Interviewer: The site on this SbsA Ig-like domain-containing protein from Eubacteriales mixes aspartates and threonines with leucines, valines and methionine. How does an antibody Fv cover the greasy parts without stranding polar groups? Here are the sequences, numbered sequentially along each chain.

Target: MKLCNDTITVFNAKLDQTLDATVYVPTVIHGVSWYGGEKSTVDANGLKAASQYTIRIPLKADAGGKSYVDPVYWRNSADVAGLYTLNEGDLMVKGAYTDMLTLPAQIKALHGVTILAVTDNRRAPNAPHWKVVGT

Starting design: VH: EVQLVESGGGLVQPGGSLRLSCAASGFTDPISLMHWVRQAPGKGLEWVASILPPLGKTSYADSVKGRFTISADTSKNTAYLQMNSLRAEDTAVYYCARTRVITNINLYAYPLEYWGQGTLVTVSS VL: DIQMTQSPSSLSASVGDRVTITCRASQSIGNKLAWYQQKPGSAPSLLIYSATILNSGVPSRFSGSRSGTDFTLTISSLQPEDFATYYCQQFAQKLRYTFGQGTKVEIK

Computed backbone of the complex, before any changes:
Amino acid sequence: MKLCNDTITVFNAKLDQTLDATVYVPTVIHGVSWYGGEKSTVDANGLKAASQYTIRIPLKADAGGKSYVDPVYWRNSADVAGLYTLNEGDLMVKGAYTDMLTLPAQIKALHGVTILAVTDNRRAPNAPHWKVVGT
Amino acid sequence: EVQLVESGGGLVQPGGSLRLSCAASGFTDPISLMHWVRQAPGKGLEWVASILPPLGKTSYADSVKGRFTISADTSKNTAYLQMNSLRAEDTAVYYCARTRVITNINLYAYPLEYWGQGTLVTVSS
Amino acid sequence: DIQMTQSPSSLSASVGDRVTITCRASQSIGNKLAWYQQKPGSAPSLLIYSATILNSGVPSRFSGSRSGTDFTLTISSLQPEDFATYYCQQFAQKLRYTFGQGTKVEIK
């Protein structure tokens, strides 16, 4: 794995029964790589710019003692203490933030992304990691 | 530091209307669940309405449903209670209350830690 | 809606007494209950959330417990500042809240 000095926060979507609404549960992860830049495209409406980021999360990254679980396990768990996941539609920001969010749009003030894809690179024998792509 | 200030209370005739405001300041919580709770003279607390402003979800006690509307203006950090078709039994001190977000994820608890001073609404002829 | 029935509606006690206030939910609410204290002329203040957890700054003489749908607030040794009205409140119903009718604790 290349230099992994970044800190991120992943916000996992979870249905909150009291609010009858989805909240976004934060997990701070240290020792990751946040990389990306703006990408311009052309469509029927003219030139468009979009930001795309790649986040590589080493298997041994420090998630504050929390354990990764698969998104299905996350969705079905009543008790998510000590757990986090990586799923399409979850939110991610660079930096450490500990407050839950109630709307995806709240990450705009934090310059964050919505996760579009998660790739399991745990078969990489020298640098097992998750690859996360977001915009 | 953190503050909730109600305004808009007063004397109104039955069938009349009144609009309460609750201005919030100093809050940094990510969830801004706001409530109106009323207390008739000499009586207990009665939950009236709630709003979750980022989502716009609302909920009302049966005693006020159809007559009261809770709303929020997030740019002003202010919640409102529009009270229409007022009745004598609506006479009460109206408190604005706001949740404190509990960060222990095992406990999705949103207790009403923050309360305003209350504003009196009197409905009489 | 979930009904919250408090008992007693009032009680008289002396400083140093052990005081117990009960709140019963009309259906299962798990631990989704809070207790509030209100002194005359003031807004309520939070004592206990999630049935058993003391709010920050609340003296340890206060405790909460649950048995099924029965919830109890206990003051182990009543102090002069504890003469107030106490309310339970459920938050198990999706964005709907109900308070118990209150228990007034008066000096004997």

Designer: It has to balance packing against hydrogen bonding. Every structure and binding outcome here is a computational prediction, not a measurement. Each mutant is compared with the parent, the best design so far.

Interviewer: Heavy-chain Y108 rests against target D16 and M100, while Y110 hydrogen-bonds to D16 and touches T18 and L19. What is the impact of Y108Q/Y110F?

Designer: Predicted binding strength falls sharply, and no reliable pose emerges. Losing one ring and the other tyrosine's hydroxyl could each contribute.

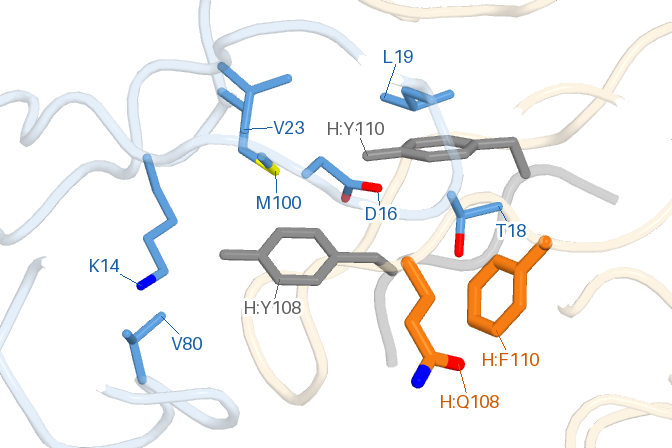
Heavy-chain Y108Q/Y110F near target D16, L19 and M100, with old side chains gray, new ones orange and target residues blue. Each close-up shows one of several predicted models, with close polar atoms joined by dashes; the text goes by what most predictions agree on, which may be fewer bonds.

Interviewer: In CDR-H2, L52 contacts target L19, and L55 contacts target L103. Does heavy-chain L52W/L55M strengthen the hold?

Designer: No, modelled binding gets weaker, and the placement is uncertain. Both replacements stay hydrophobic, so shape may be the problem, perhaps tryptophan's bulk.

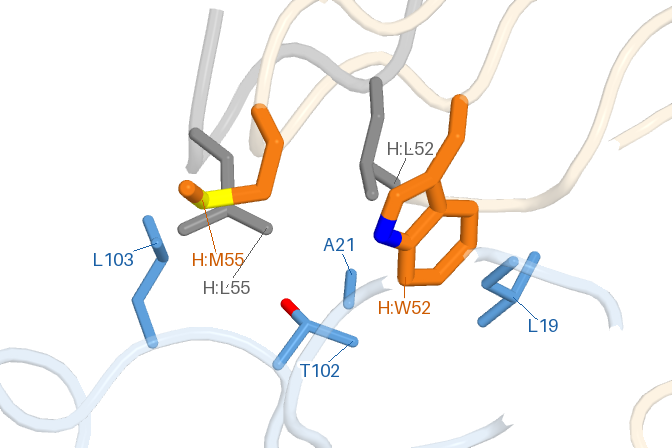
Heavy-chain L52W/L55M near target L19 and L103.

Interviewer: Is heavy-chain Y108H/Y110M with light-chain K94H a gain-of-affinity combination? It changes both tyrosines by target D16 and a lysine lying against target D20.

Designer: No, predicted affinity drops steeply, leaving no trustworthy contacts. Methionine cannot reproduce Y110's hydrogen bond, and histidine is less reliably positive than lysine; either could matter.

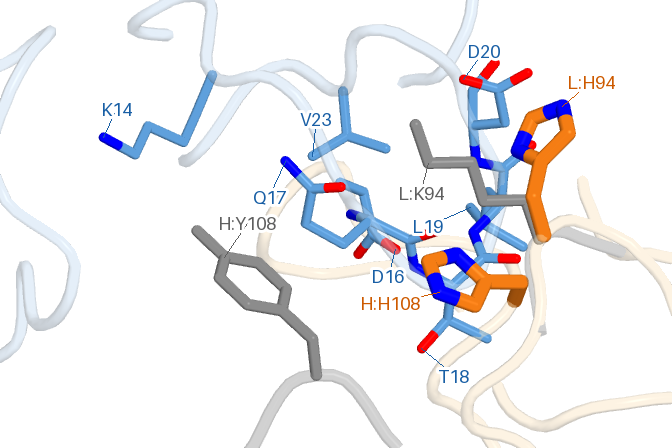
Heavy-chain Y108H and light-chain K94H, overlaid on the parent's pose near target D16 and D20.

Interviewer: What about heavy-chain L55M/Y108W with light-chain K94D? The old residues meet target L103, D16 and M100, and D20, respectively.

Designer: Computed binding strength decreases greatly, with no settled pose. An aspartate beside D20 plausibly repels it, though tryptophan might also crowd the interface.

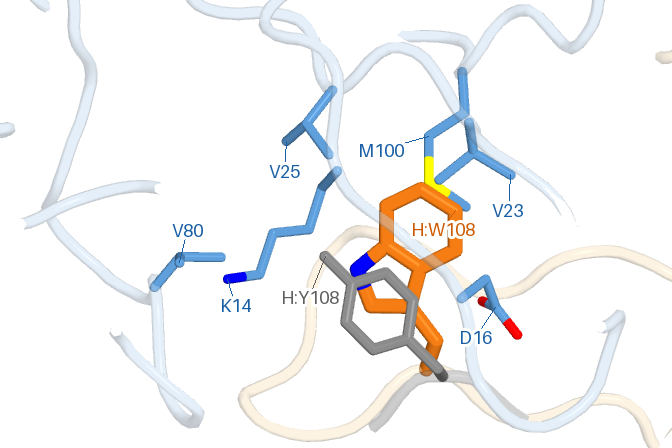
Heavy-chain Y108W, overlaid on the parent's pose near target D16, V23 and M100.

Interviewer: Light-chain K32 grazes target T18, while L95 bonds backbone-to-backbone with T18 and touches L19. Does light-chain K32Y/L95Y help, together with heavy-chain Y108V beside D16 and M100?

Designer: No, binding is predicted to be far weaker, and the geometry is unresolved. Every mutant changing Y108 has fared badly, which suggests tyrosine fits there, but none changes it alone.

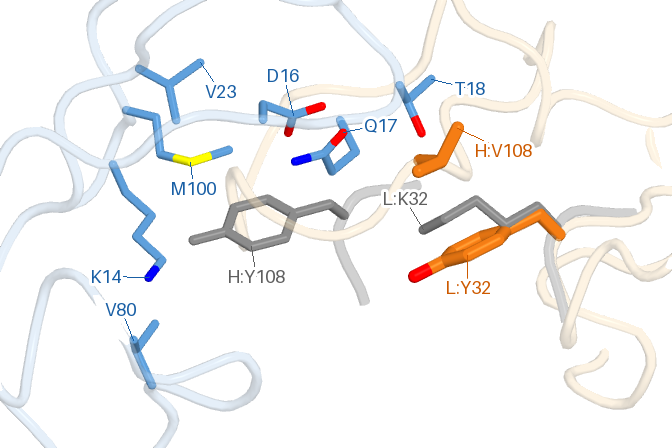
Heavy-chain Y108V and light-chain K32Y, overlaid on the parent's pose near target D16, T18 and M100.

Interviewer: Heavy-chain P53 has no lasting target contact. Light-chain F91 lies against target T18 and hydrogen-bonds to it through its backbone. Do heavy-chain P53V and light-chain F91G raise affinity?

Designer: Yes, predicted affinity improves, and this becomes the parent. V53 still makes no steady contact and G91 only brushes T18. However, heavy-chain P30 and I31 now reach target L101, and P30's backbone hydrogen-bonds to target Q106. Removing a proline and a bulky ring may let the loops settle differently.

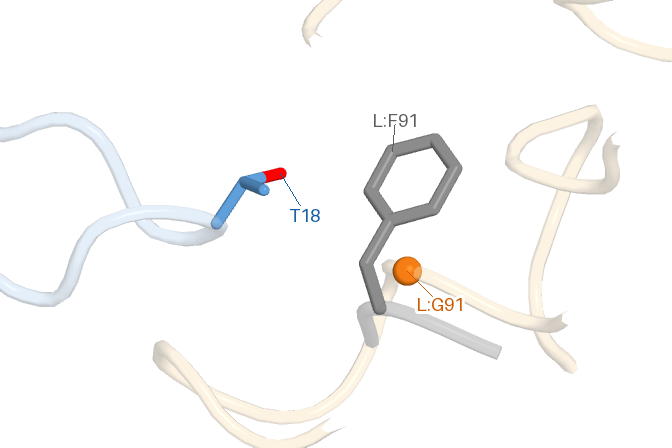
Light-chain F91G beside target T18.

Interviewer: Heavy-chain P54 now sits against target L103 and Q106. What does P54D do, paired with light-chain G91S at the edge of T18?

Designer: Modelled binding strength decreases. D54 hydrogen-bonds to target T102 and S91 still skims T18, but the recently gained L101 and Q106 contacts disappear. One polar bond apparently cannot repay that loss.

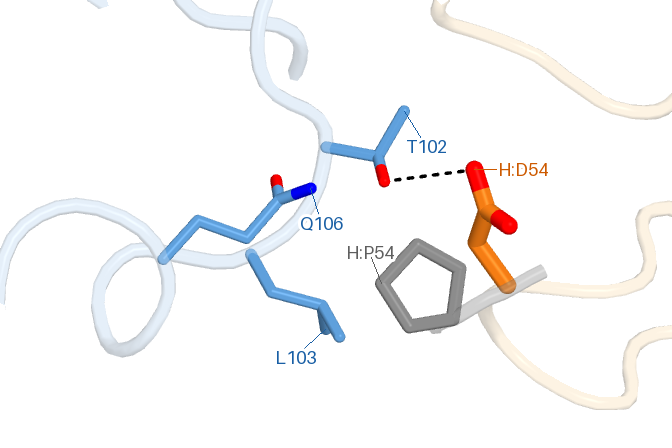
Heavy-chain P54D near target T102, L103 and Q106.

Interviewer: In this parent, light-chain K32 hydrogen-bonds to target T18, and L95 keeps its T18 backbone bond and L19 contact. Does K32Y/L95M tighten the hold?

Designer: Yes, predicted binding strengthens, and both replacements carry forward. Y32 leans on T18, while M95 preserves leucine's contacts. The pose shifts: heavy-chain I31, L33 and P54 gain target M100, L19 and T102, respectively, while P30 loses L101 and Q106, and L52 loses T102. Flexible methionine may ease the repacking. K32Y also appeared in an earlier losing mutant, so its context evidently matters.

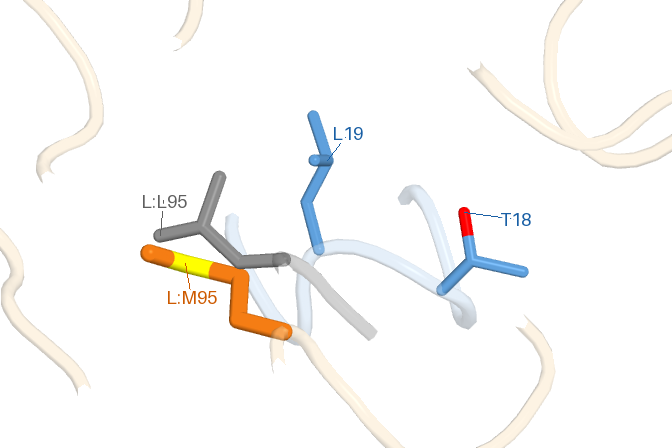
Light-chain L95M beside target T18 and L19.

Interviewer: Neither heavy-chain T99 nor light-chain A92 touches the target consistently. Are heavy-chain T99V and light-chain A92S gain-of-affinity replacements?

Designer: Together, yes: computed affinity improves, giving a new parent. V99 has no stable contact, and S92 just reaches target Q17 and T18. The pose moves again, restoring heavy-chain P30's contacts with L101 and Q106. Heavy-chain L33 and L52 leave L19, P54 leaves T102, and D29 comes near the like-charged target D99. The benefit is probably indirect.

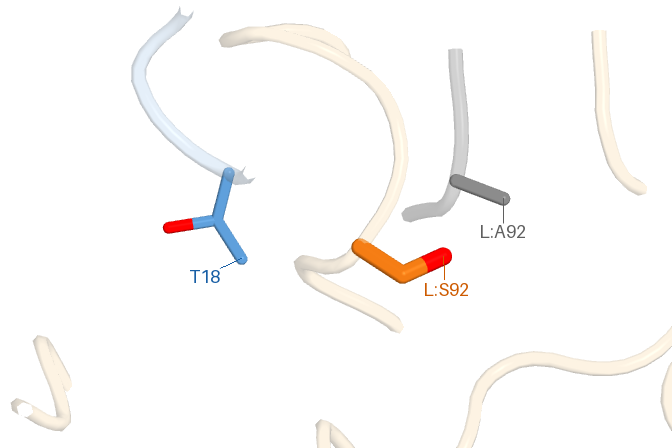
Light-chain A92S beside target T18.

Interviewer: In CDR-H3, I105 grazes target A81 and N106 rests on target D79. What is the effect of heavy-chain I105V/N106E?

Designer: Predicted binding strength is essentially unaffected, so the parent stays. V105 still grazes A81, and E106 touches D79 despite their like charges. Light-chain K94 trades its D20 contact for a backbone bond with target Q17. The changes may offset one another.

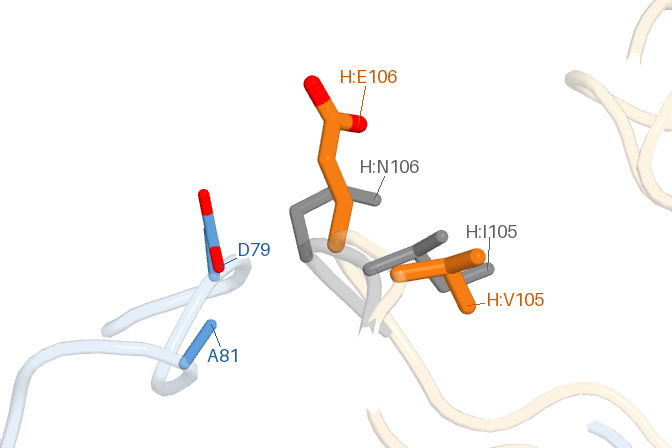
Heavy-chain I105V/N106E near target D79 and A81.

Interviewer: Heavy-chain L55 now only skirts target A21, T102 and L103. Y110 bonds to D16 and packs with L19 and M100. Does L55H/Y110V strengthen binding?

Designer: No, modelled binding gets much weaker. H55 settles against L103, but V110 loses steady contact altogether. Valine lacks both tyrosine's reach and its hydroxyl, making it the likelier cause.

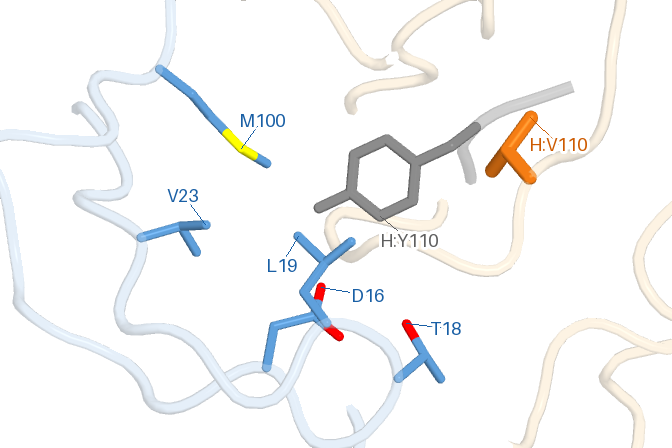
Heavy-chain Y110V near target D16, L19 and M100.

Interviewer: Heavy-chain P30 touches target D99 and L101 and bonds to Q106, while L52 meets T102. Does P30E/L52T improve affinity?

Designer: No, expected affinity falls a long way, with no dependable pose. Glutamate would add negative charge near D99, and threonine offers less nonpolar surface than leucine. Either might be responsible.

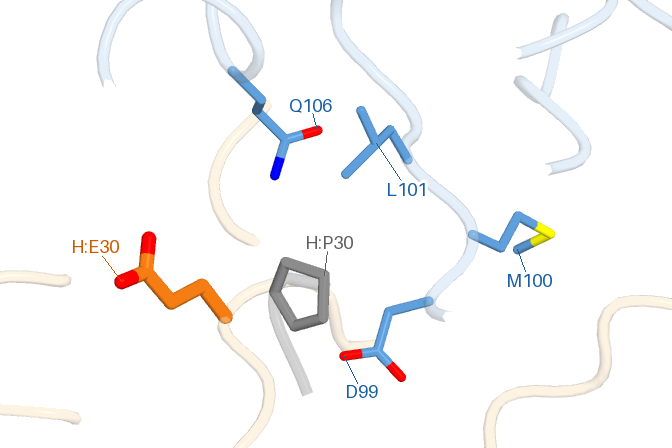
Heavy-chain P30E, overlaid on the parent's pose near target D99, L101 and Q106.

Interviewer: How do heavy-chain T103S/L112I and light-chain N55Q affect binding? None of the old residues has a persistent target contact.

Designer: Predicted binding strength increases, and the mutant becomes the parent. The new residues make no steady contact either, yet heavy-chain L107 now lies against target K14, D16 and V23. CDR-H3 may be subtly reshaped, though no single replacement can take the credit.

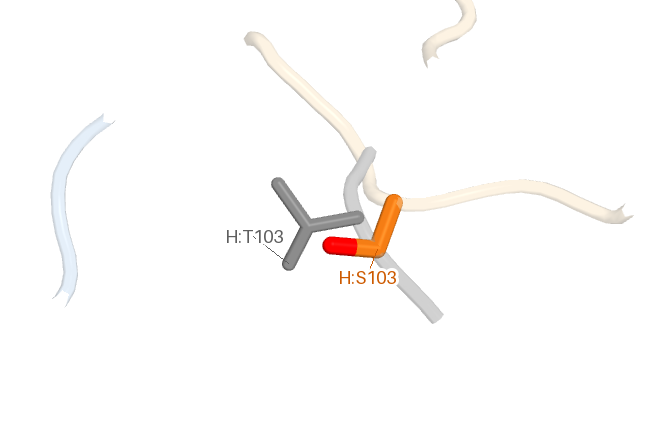
Heavy-chain T103S, with no target residue near enough to draw.

Interviewer: With L107 there, and P54 against target L103 and Q106, does heavy-chain P54D/L107G strengthen the hold?

Designer: No, computed binding is far weaker. G107 merely brushes target A81, and D54 hardly reaches T102, L103 and Q106. Heavy-chain P30, I31 and L52 also lose their respective contacts with Q106, L101 and T102. Stripping nonpolar packing from separate loops probably loosens the whole fit.

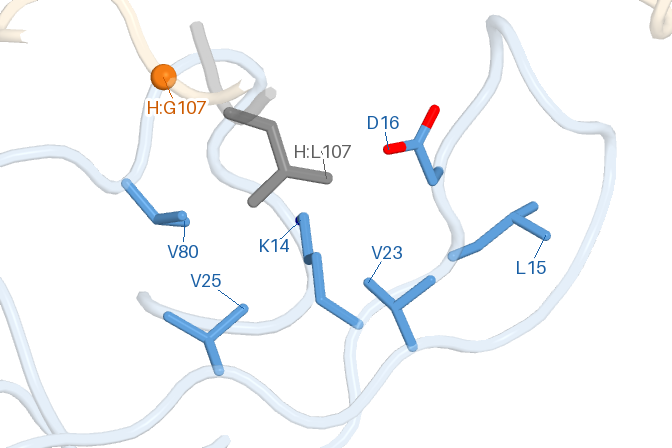
Heavy-chain L107G near target K14, D16 and V23.

Interviewer: Heavy-chain K57 forms a salt bridge with target D20 and hydrogen-bonds to its backbone. Y110 still bonds to D16 and covers L19 and M100. Is K57L/Y110F an affinity gain?

Designer: No, predicted affinity is greatly reduced, and no convincing pose remains. Both replacements keep nonpolar bulk but remove an aspartate's partner, which likely makes those charges costly to bury.

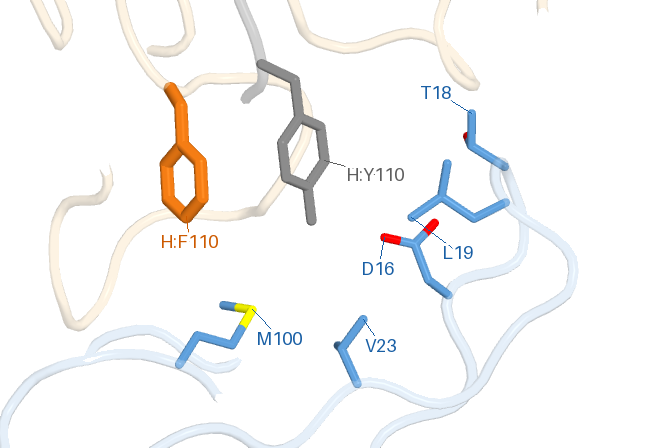
Heavy-chain Y110F near target D16, L19 and M100.

Interviewer: Which design is best overall?

Designer: The one carrying heavy-chain P53V/T99V/T103S/L112I and light-chain K32Y/N55Q/F91G/A92S/L95M. It is predicted to bind far better than the start, with a confidently modelled interface.

Final design: VH: EVQLVESGGGLVQPGGSLRLSCAASGFTDPISLMHWVRQAPGKGLEWVASILVPLGKTSYADSVKGRFTISADTSKNTAYLQMNSLRAEDTAVYYCARVRVISNINLYAYPIEYWGQGTLVTVSS VL: DIQMTQSPSSLSASVGDRVTITCRASQSIGNYLAWYQQKPGSAPSLLIYSATILQSGVPSRFSGSRSGTDFTLTISSLQPEDFATYYCQQGSQKMRYTFGQGTKVEIK

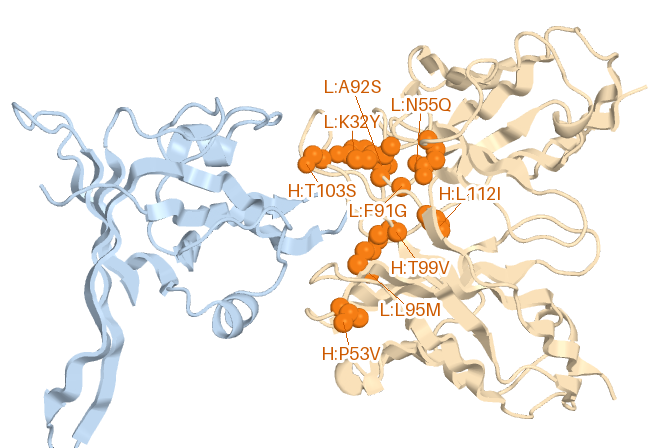
The final complex, with the target pale blue, the binder pale orange and side chains that differ from the start as orange spheres.

Interviewer: So what does this target want?

Designer: The predictions favor polar partners for its aspartates: heavy-chain Y110 for D16 and K57 for D20, with light-chain K94 alongside. They favor nonpolar heavy-chain P30, I31, L52 and P54 across target D99 to Q106, and heavy-chain L107 and aromatic Y108 over target V23 and its neighbors. Around target T18 and L19, they favor light-chain Y32, a flexible M95 that keeps the backbone bond, and small residues at 91 and 92. Modest replacements outside the direct contacts also feature in the gains.

They disfavor replacing either heavy-chain tyrosine, shrinking L107, or putting acids at heavy-chain 30 and 54 or light-chain 94. Since the replacements all come in groups, each single-position preference remains an inference.